Substitutions in a minibinder against Holin

The target was Holin, with this sequence: MARQRKEPLEVLTDIIAKRQPLSLRDVRYYAHCYVAMREWSAEEMYAFVREHFSVDEKNKVTLRVE

The starting minibinder had this sequence: SSEEELERAFERFILTLLRVIFGDKASDDAKPRFVDIMRENKERFEDIILALDRIESESELARAVKRVVNENPELKSLVREARQ

Predicted complex (target, then binder):
Amino acid sequence: MARQRKEPLEVLTDIIAKRQPLSLRDVRYYAHCYVAMREWSAEEMYAFVREHFSVDEKNKVTLRVE
Amino acid sequence: SSEEELERAFERFILTLLRVIFGDKASDDAKPRFVDIMRENKERFEDIILALDRIESESELARAVKRVVNENPELKSLVREARQ
Repeated sequence: MARQRKEPLEVLTDIIAKRQPLSLRDVRYYAHCYVAMREWSAEEMYAFVREHFSVDEKNKVTLRVE
Repeated sequence: SSEEELERAFERFILTLLRVIFGDKASDDAKPRFVDIMRENKERFEDIILALDRIESESELARAVKRVVNENPELKSLVREARQ
């Protein structure tokens, strides 16, 4: 049985969906639990999160409303 | 400023603990569960977390984290809870 590799967007979506609202710092703690994102710099992580999720003035992260 | 100090210290603590206690083992669920647990229990360990942050050397910090977990029944219990 082939093991499916989880992509960063899928992983972060699950993390945020279960726990929102999360600070950017908290998101980074969870991301460090996963190999795909462990070597990302803080700047790379924050840029990716701002690109795909909602981040407010207090750096709280939520899923985007569709 | 004391809340920002605790947040920075917590970051060093949690990232170090994930690295040295959980390591590279294949328990995919244990690490995020431990983060959940510690985010809700941060204040219980504030003095320990702040004390560890005073250690500048990363190798000394790693050894201190291992020692604290081994010697603190409450922390050891939370690690065990995360592992189920």

All structures and binding outcomes here are predictions from modeled complexes, not measurements.

The first step made the binder substitutions L15Y+P32I+R39Q, and the variant seemed, in the model, to bind less strongly than the starting design. In helix 1, Y15 added target Y29 to its contact with H32, and in helix 2, I32 reached target Y34. However, Q39 gave up arginine's salt bridge to target D26 and hydrogen bond to Y30, which may have outweighed the added packing. The starting design remained the template, the best design so far.

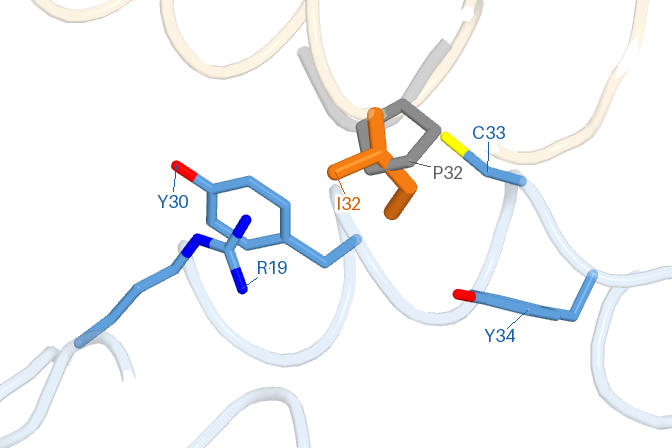
P32I near target R19, Y30, C33 and Y34, with the old side chain gray, the new one orange and target residues blue. Each close-up shows one of several predicted models, with close polar atoms joined by dashes; the text goes by what most predictions agree on, which may be fewer bonds.

Per the model, F10R+L18F+R39Q probably impaired recognition severely. No reliable complex emerged. Binder F10 had rested against target Y29, L18 had grazed Y29 and C33, and R39 had paired with D26. Losing both an aromatic contact and a salt bridge could explain the result, though no substitution was isolated.

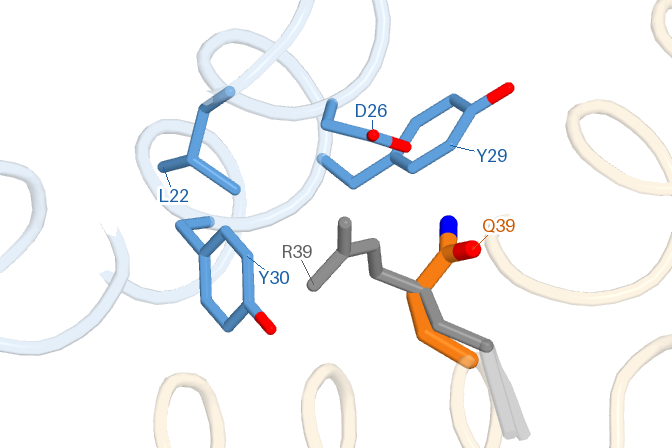
R39Q in the template's pose, with target L22, D26, Y29 and Y30.

R8D alone was predicted to be highly unfavorable for binding. Binder R8, in helix 1, had only brushed target R25, and the variant could not be placed with confidence. An acid should suit a neighboring arginine, so the contacts did not explain this.

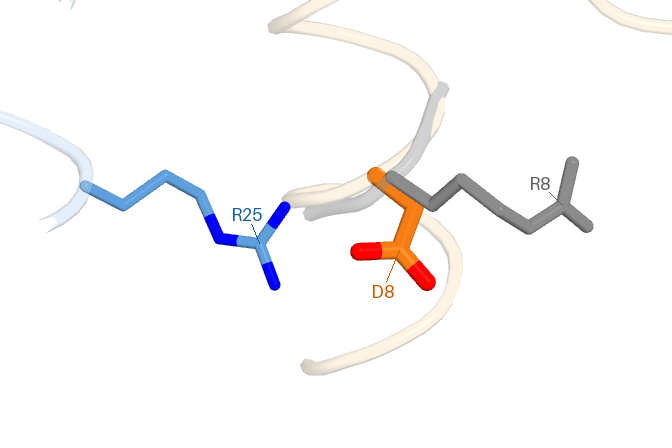
R8D in the template's pose, with target R25.

The R8L+P32D variant appeared to bind far less strongly than the template, and its modeled position was uncertain. Binder P32 had lain against target Y30 and C33. Aspartate there would bring charge onto a largely nonpolar patch, a plausible cost, although L8 may also have contributed.

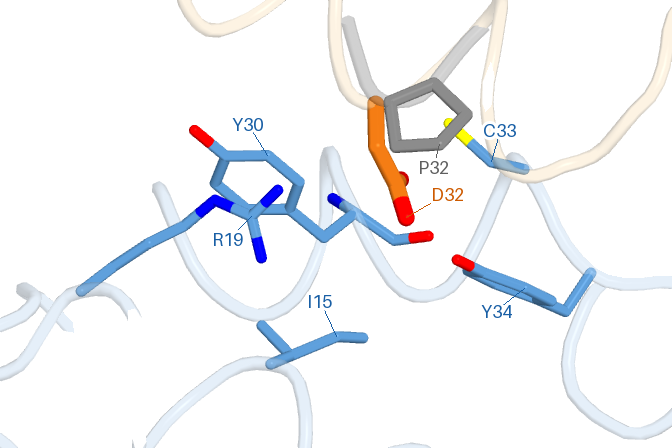
P32D in the template's pose, with target I15, R19, Y30, C33 and Y34.

According to the model, L15H+D36A+R39K probably weakened recognition greatly, leaving no dependable pose. Binder L15 had touched target H32, while D36 and R39 had formed salt bridges to target R19 and D26, and both had hydrogen-bonded to Y30. Alanine cannot make those bonds and lysine offers fewer than arginine, so this polar network may have unraveled.

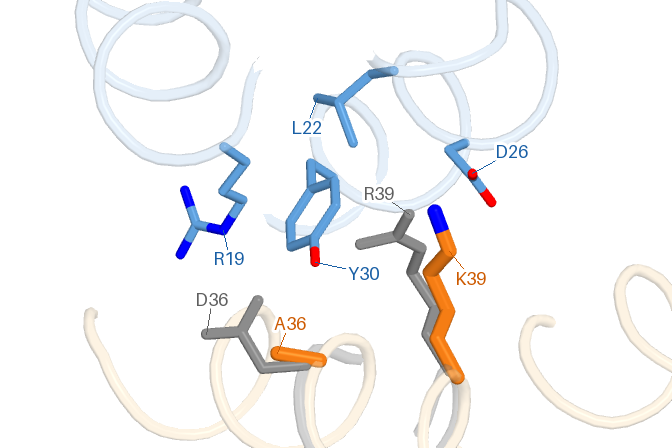
R39K+D36A in the template's pose, with target R19, L22, D26 and Y30.

For R8D+T16L+P32L, the binding prediction was favorable. Binder L32 covered target I15 and Y34 as well as Y30 and C33, D8 formed a salt bridge with target R25, and L16 made no lasting contact. Binder E7 and E11 gained hydrogen bonds to target Y29 and H32, respectively, and binder D28 met Y34. Since R8D alone had fared badly, its value evidently depended on its companions, perhaps on leucine filling the nonpolar patch. This variant became the template.

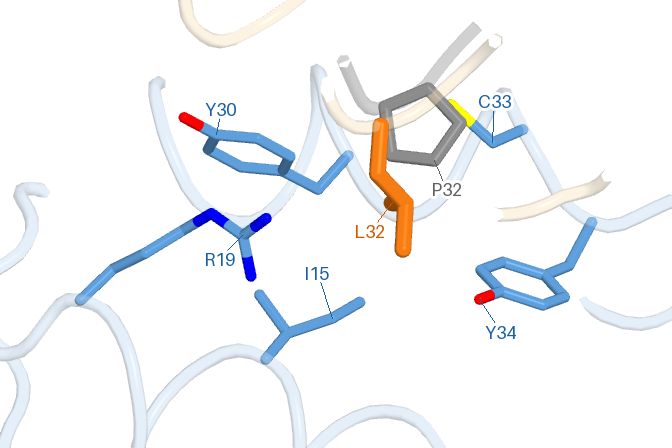
P32L with target I15, R19, Y30, C33 and Y34.

The R67E variant was expected to bind about as strongly as the template, which was retained. Position 67, in helix 3, had no persistent contact with the target in either form, probably explaining why reversing its charge mattered little.

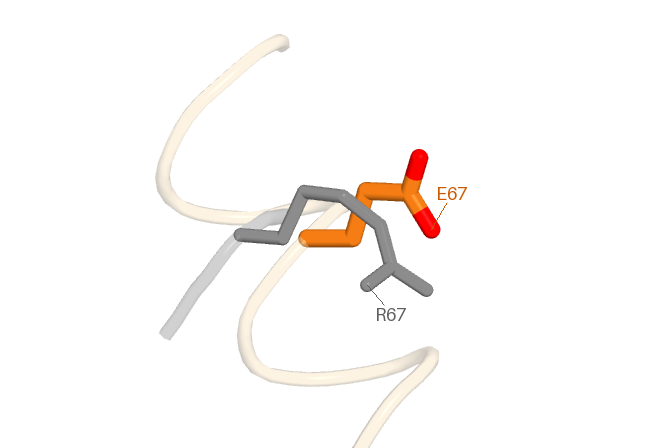
R67E, with no target residue close enough to draw.

In the model, E11Q+L18I+K31E probably damaged recognition badly, and no convincing complex formed. Binder E11 had bridged target R25 and R28, which neutral glutamine cannot do ionically. L18 had contacted target H32 and C33, and K31 had touched C33 near the like-charged R38. Any relief of that repulsion was apparently insufficient.

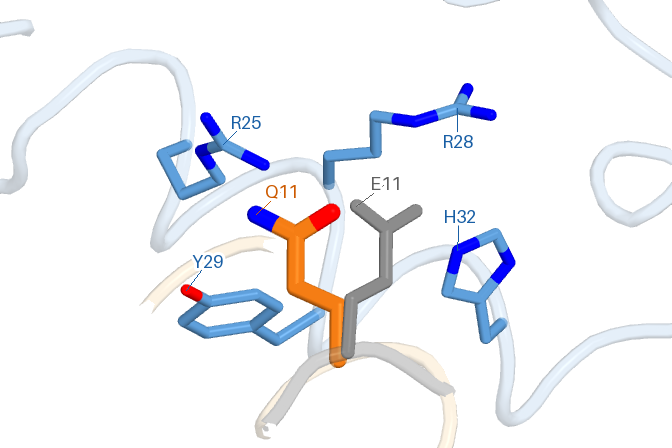
E11Q in the template's pose, with target R25, R28, Y29 and H32.

E11Y was computed to be strongly unfavorable for binding. The tyrosine hydrogen-bonded to target R28 and H32 and lay against Y29, but both salt bridges disappeared, as did binder L18's contacts with H32 and C33. This single substitution suggested that hydrogen bonds and bulk could not replace a negative charge beside the two arginines.

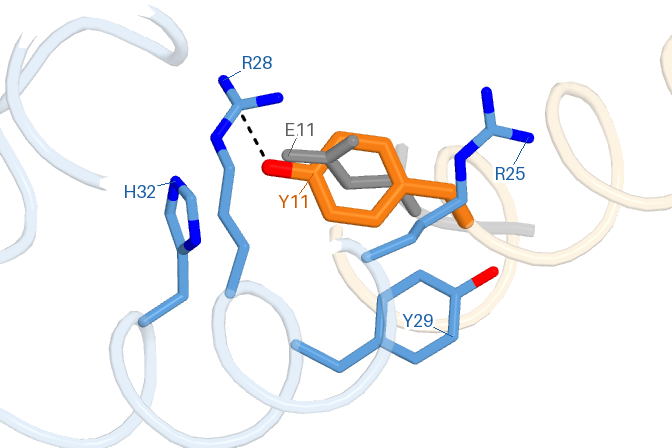
E11Y with target R25, R28, Y29 and H32.

It seemed from the model that F10Y bound less strongly than the template. The ring still met target Y29, but binder E7 and E11 lost their hydrogen bonds to target Y29 and H32, and binder R39 lost contact with Y29. The added hydroxyl may have disturbed the fit around that tyrosine.

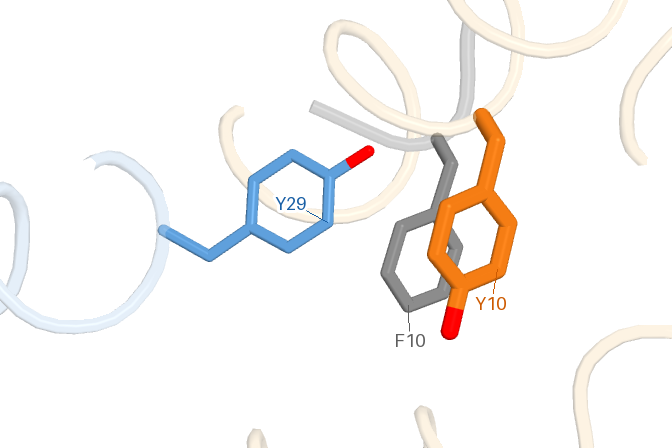
F10Y with target Y29.

Per the model, D28Q+V35T probably reduced recognition sharply, with no trustworthy placement. In helix 2, binder D28 had touched target Y34, and V35 had sat against Y29 and Y30. Threonine replaces one of valine's methyl groups with a hydroxyl, possibly a poor match for those rings, but either substitution could have been responsible.

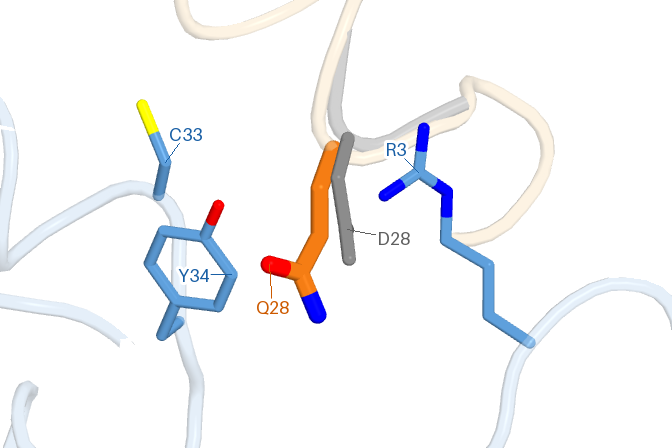
D28Q in the template's pose, with target R3, C33 and Y34.

The predicted effect of K31L+L32W on binding was very unfavorable. The model found no settled arrangement. Binder K31 had adjoined target C33, and L32 had fitted among I15, Y30, C33 and Y34. Tryptophan may have been too large for that space, though its effect could not be separated from that of L31.

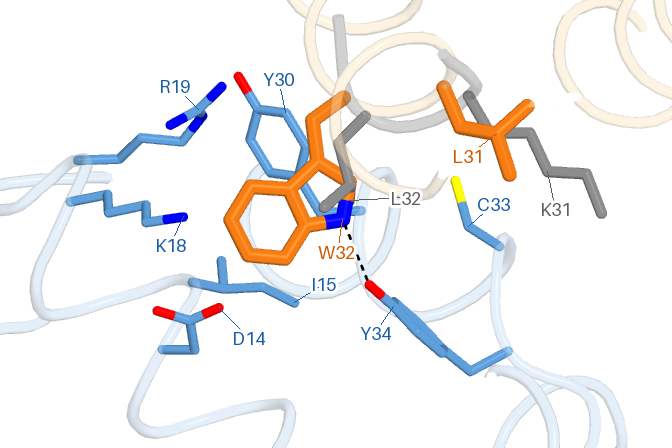
L32W+K31L with target D14, I15, K18, R19, Y30, C33 and Y34.

The D28S variant appeared in the model to bind much more weakly than the template. Serine kept the contact with target Y34 and added a hydrogen bond to the backbone of C33. Yet across in helix 1, binder E7 and E11 lost their hydrogen bonds to target Y29 and H32, and L18 left H32. The new bond may have come with a shift of the whole binder.

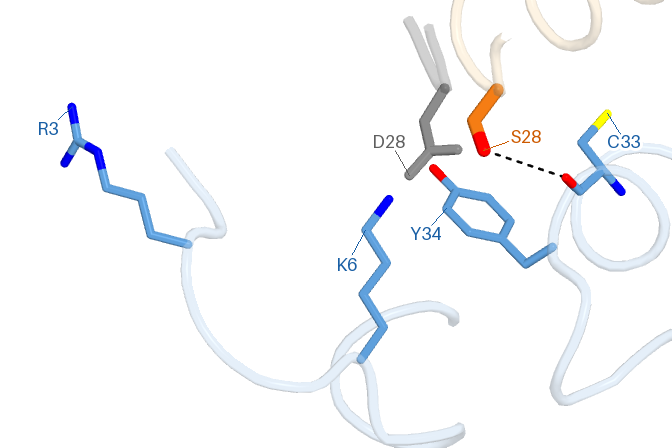
D28S with target R3, K6, C33 and Y34.

The model indicated that F10H+D29E probably impaired recognition greatly. Binder H10 only skimmed target Y29, and binder position 29 had no stable contact before or after. Binder E11's hydrogen bond and L18's packing with target H32 also vanished. As with F10Y, a more polar ring seemed a poor replacement for phenylalanine.

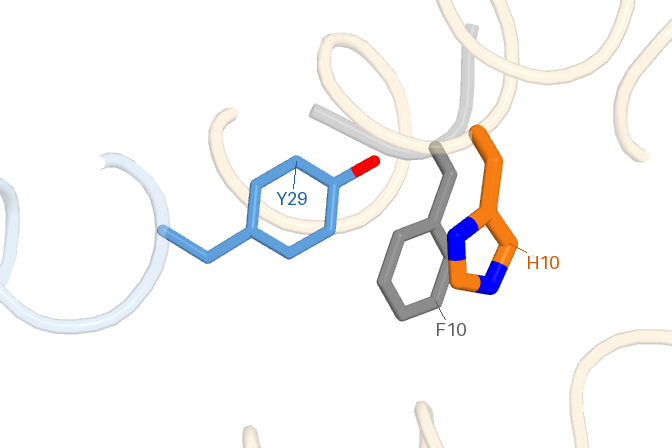
F10H with target Y29.

D8R+R39K was predicted to be deeply unfavorable for binding and yielded no credible pose. Binder R8 put a positive charge where aspartate had paired with target R25. K39 kept its charge but lacked the broad guanidinium group of the arginine that had engaged target D26 and Y30. Both could have hurt.

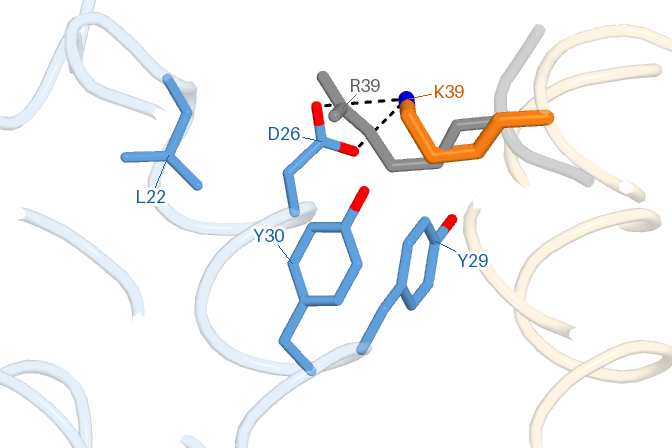
R39K with target L22, D26, Y29 and Y30.

The E7A+L18E variant seemed, as modeled, to bind far less strongly than the template. Binder A7 lost glutamate's side-chain hydrogen bond to target Y29 and its contact with R25. E18 formed a salt bridge with target R38 but abandoned leucine's packing against H32 and C33, while binder V35 and R39 slipped off Y29. The new charge pair apparently did not repay the lost contacts.

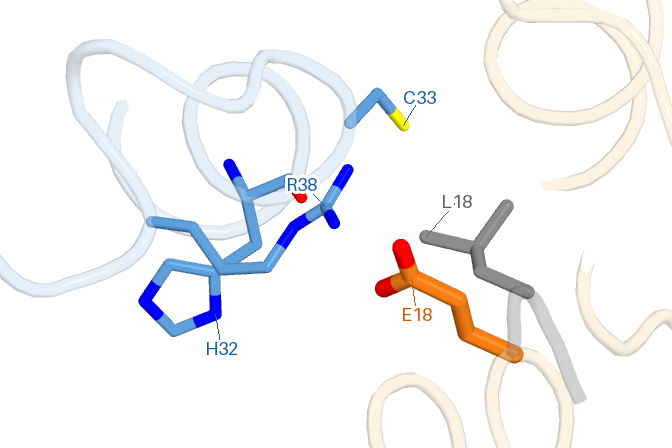
L18E with target H32, C33 and R38.

Per the model, L15F+R83L probably enhanced recognition. Binder L15 had touched only target H32, whereas F15 spread across R28, Y29 and H32, where an aromatic face could suit the flat side chains. The gain came despite losing binder E11's hydrogen bond to H32. Position 83, in helix 4, had no sustained target contact, making F15 the likelier cause, though it was not tested alone. This variant became the template.

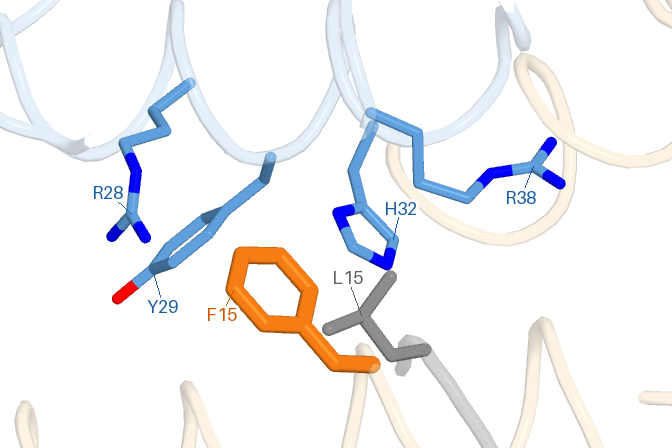
L15F with target R28, Y29, H32 and R38.

For D8R+F15L+L32P, which restored three starting residues, the binding prediction was markedly unfavorable. Binder R8 touched target R25 without a salt bridge, L15 no longer reached R28, and P32 held only C33, releasing Y30 and Y34. Since L16 and L83 remained, those two appeared insufficient to account for the earlier gains.

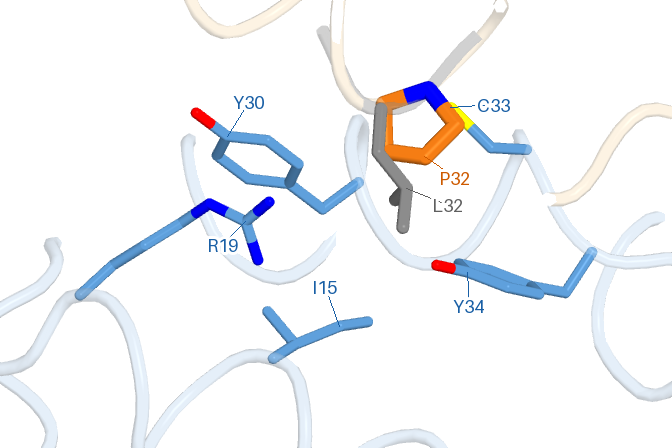
L32P with target I15, R19, Y30, C33 and Y34.

The E7A variant was predicted to bind more strongly than the template, and it was kept. Alanine still touched target R25 and gave up the hydrogen bonds to R25 and Y29, but it also removed a negative charge close to target D26. Relief of that repulsion may have outweighed the lost bonds. The result pointed to L18E as the likely liability in the earlier pair, although the template had since changed.

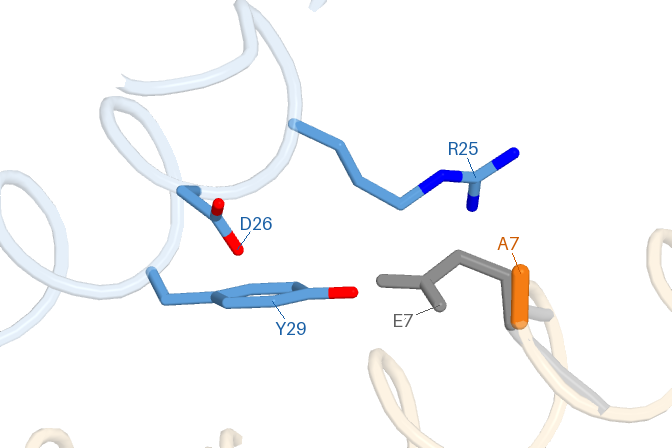
E7A with target R25, D26 and Y29.

The best design overall carried E7A+R8D+L15F+T16L+P32L+R83L. It had a confidently modeled interface and was predicted to bind far better than the starting design.

Its sequence was: SSEEELADAFERFIFLLLRVIFGDKASDDAKLRFVDIMRENKERFEDIILALDRIESESELARAVKRVVNENPELKSLVREALQ

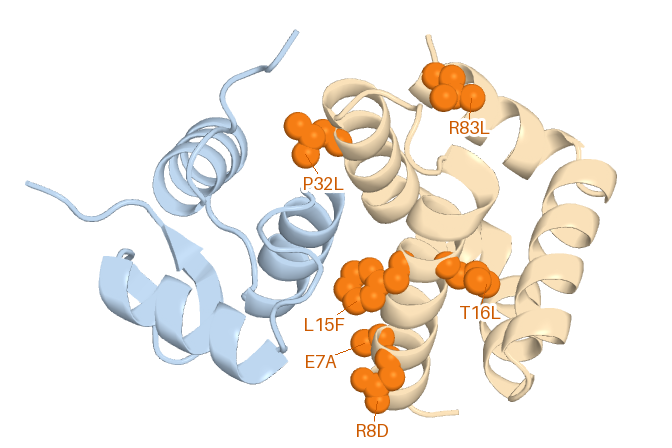
The final complex, with the target pale blue, the binder pale orange and side chains that differ from the start as orange spheres.

The predictions favored a binder whose first two helices covered the target's surface from Y29 to Y34 with mostly nonpolar side chains. These were phenylalanine at binder position 10 against target Y29, phenylalanine at 15 across R28, Y29 and H32, leucine at 18 on H32 and C33, valine at 35 on Y29 and Y30, and leucine at 32 on Y30, C33 and Y34.

Around this core, they favored matched charges: binder E11 with target R25 and R28, D36 with R19, R39 with D26, and D8 with R25, the last only alongside other substitutions. Aspartate was preferred at binder position 28, beside target Y34, and a small neutral residue at 7, near target D26.

Single substitutions argued against tyrosine at 10 or 11 and serine at 28. Less directly, combined substitutions argued against charge at 18 or 32, tryptophan at 32, and replacing R39. An added hydrogen bond or salt bridge did not improve predicted binding when it came with lost packing nearby.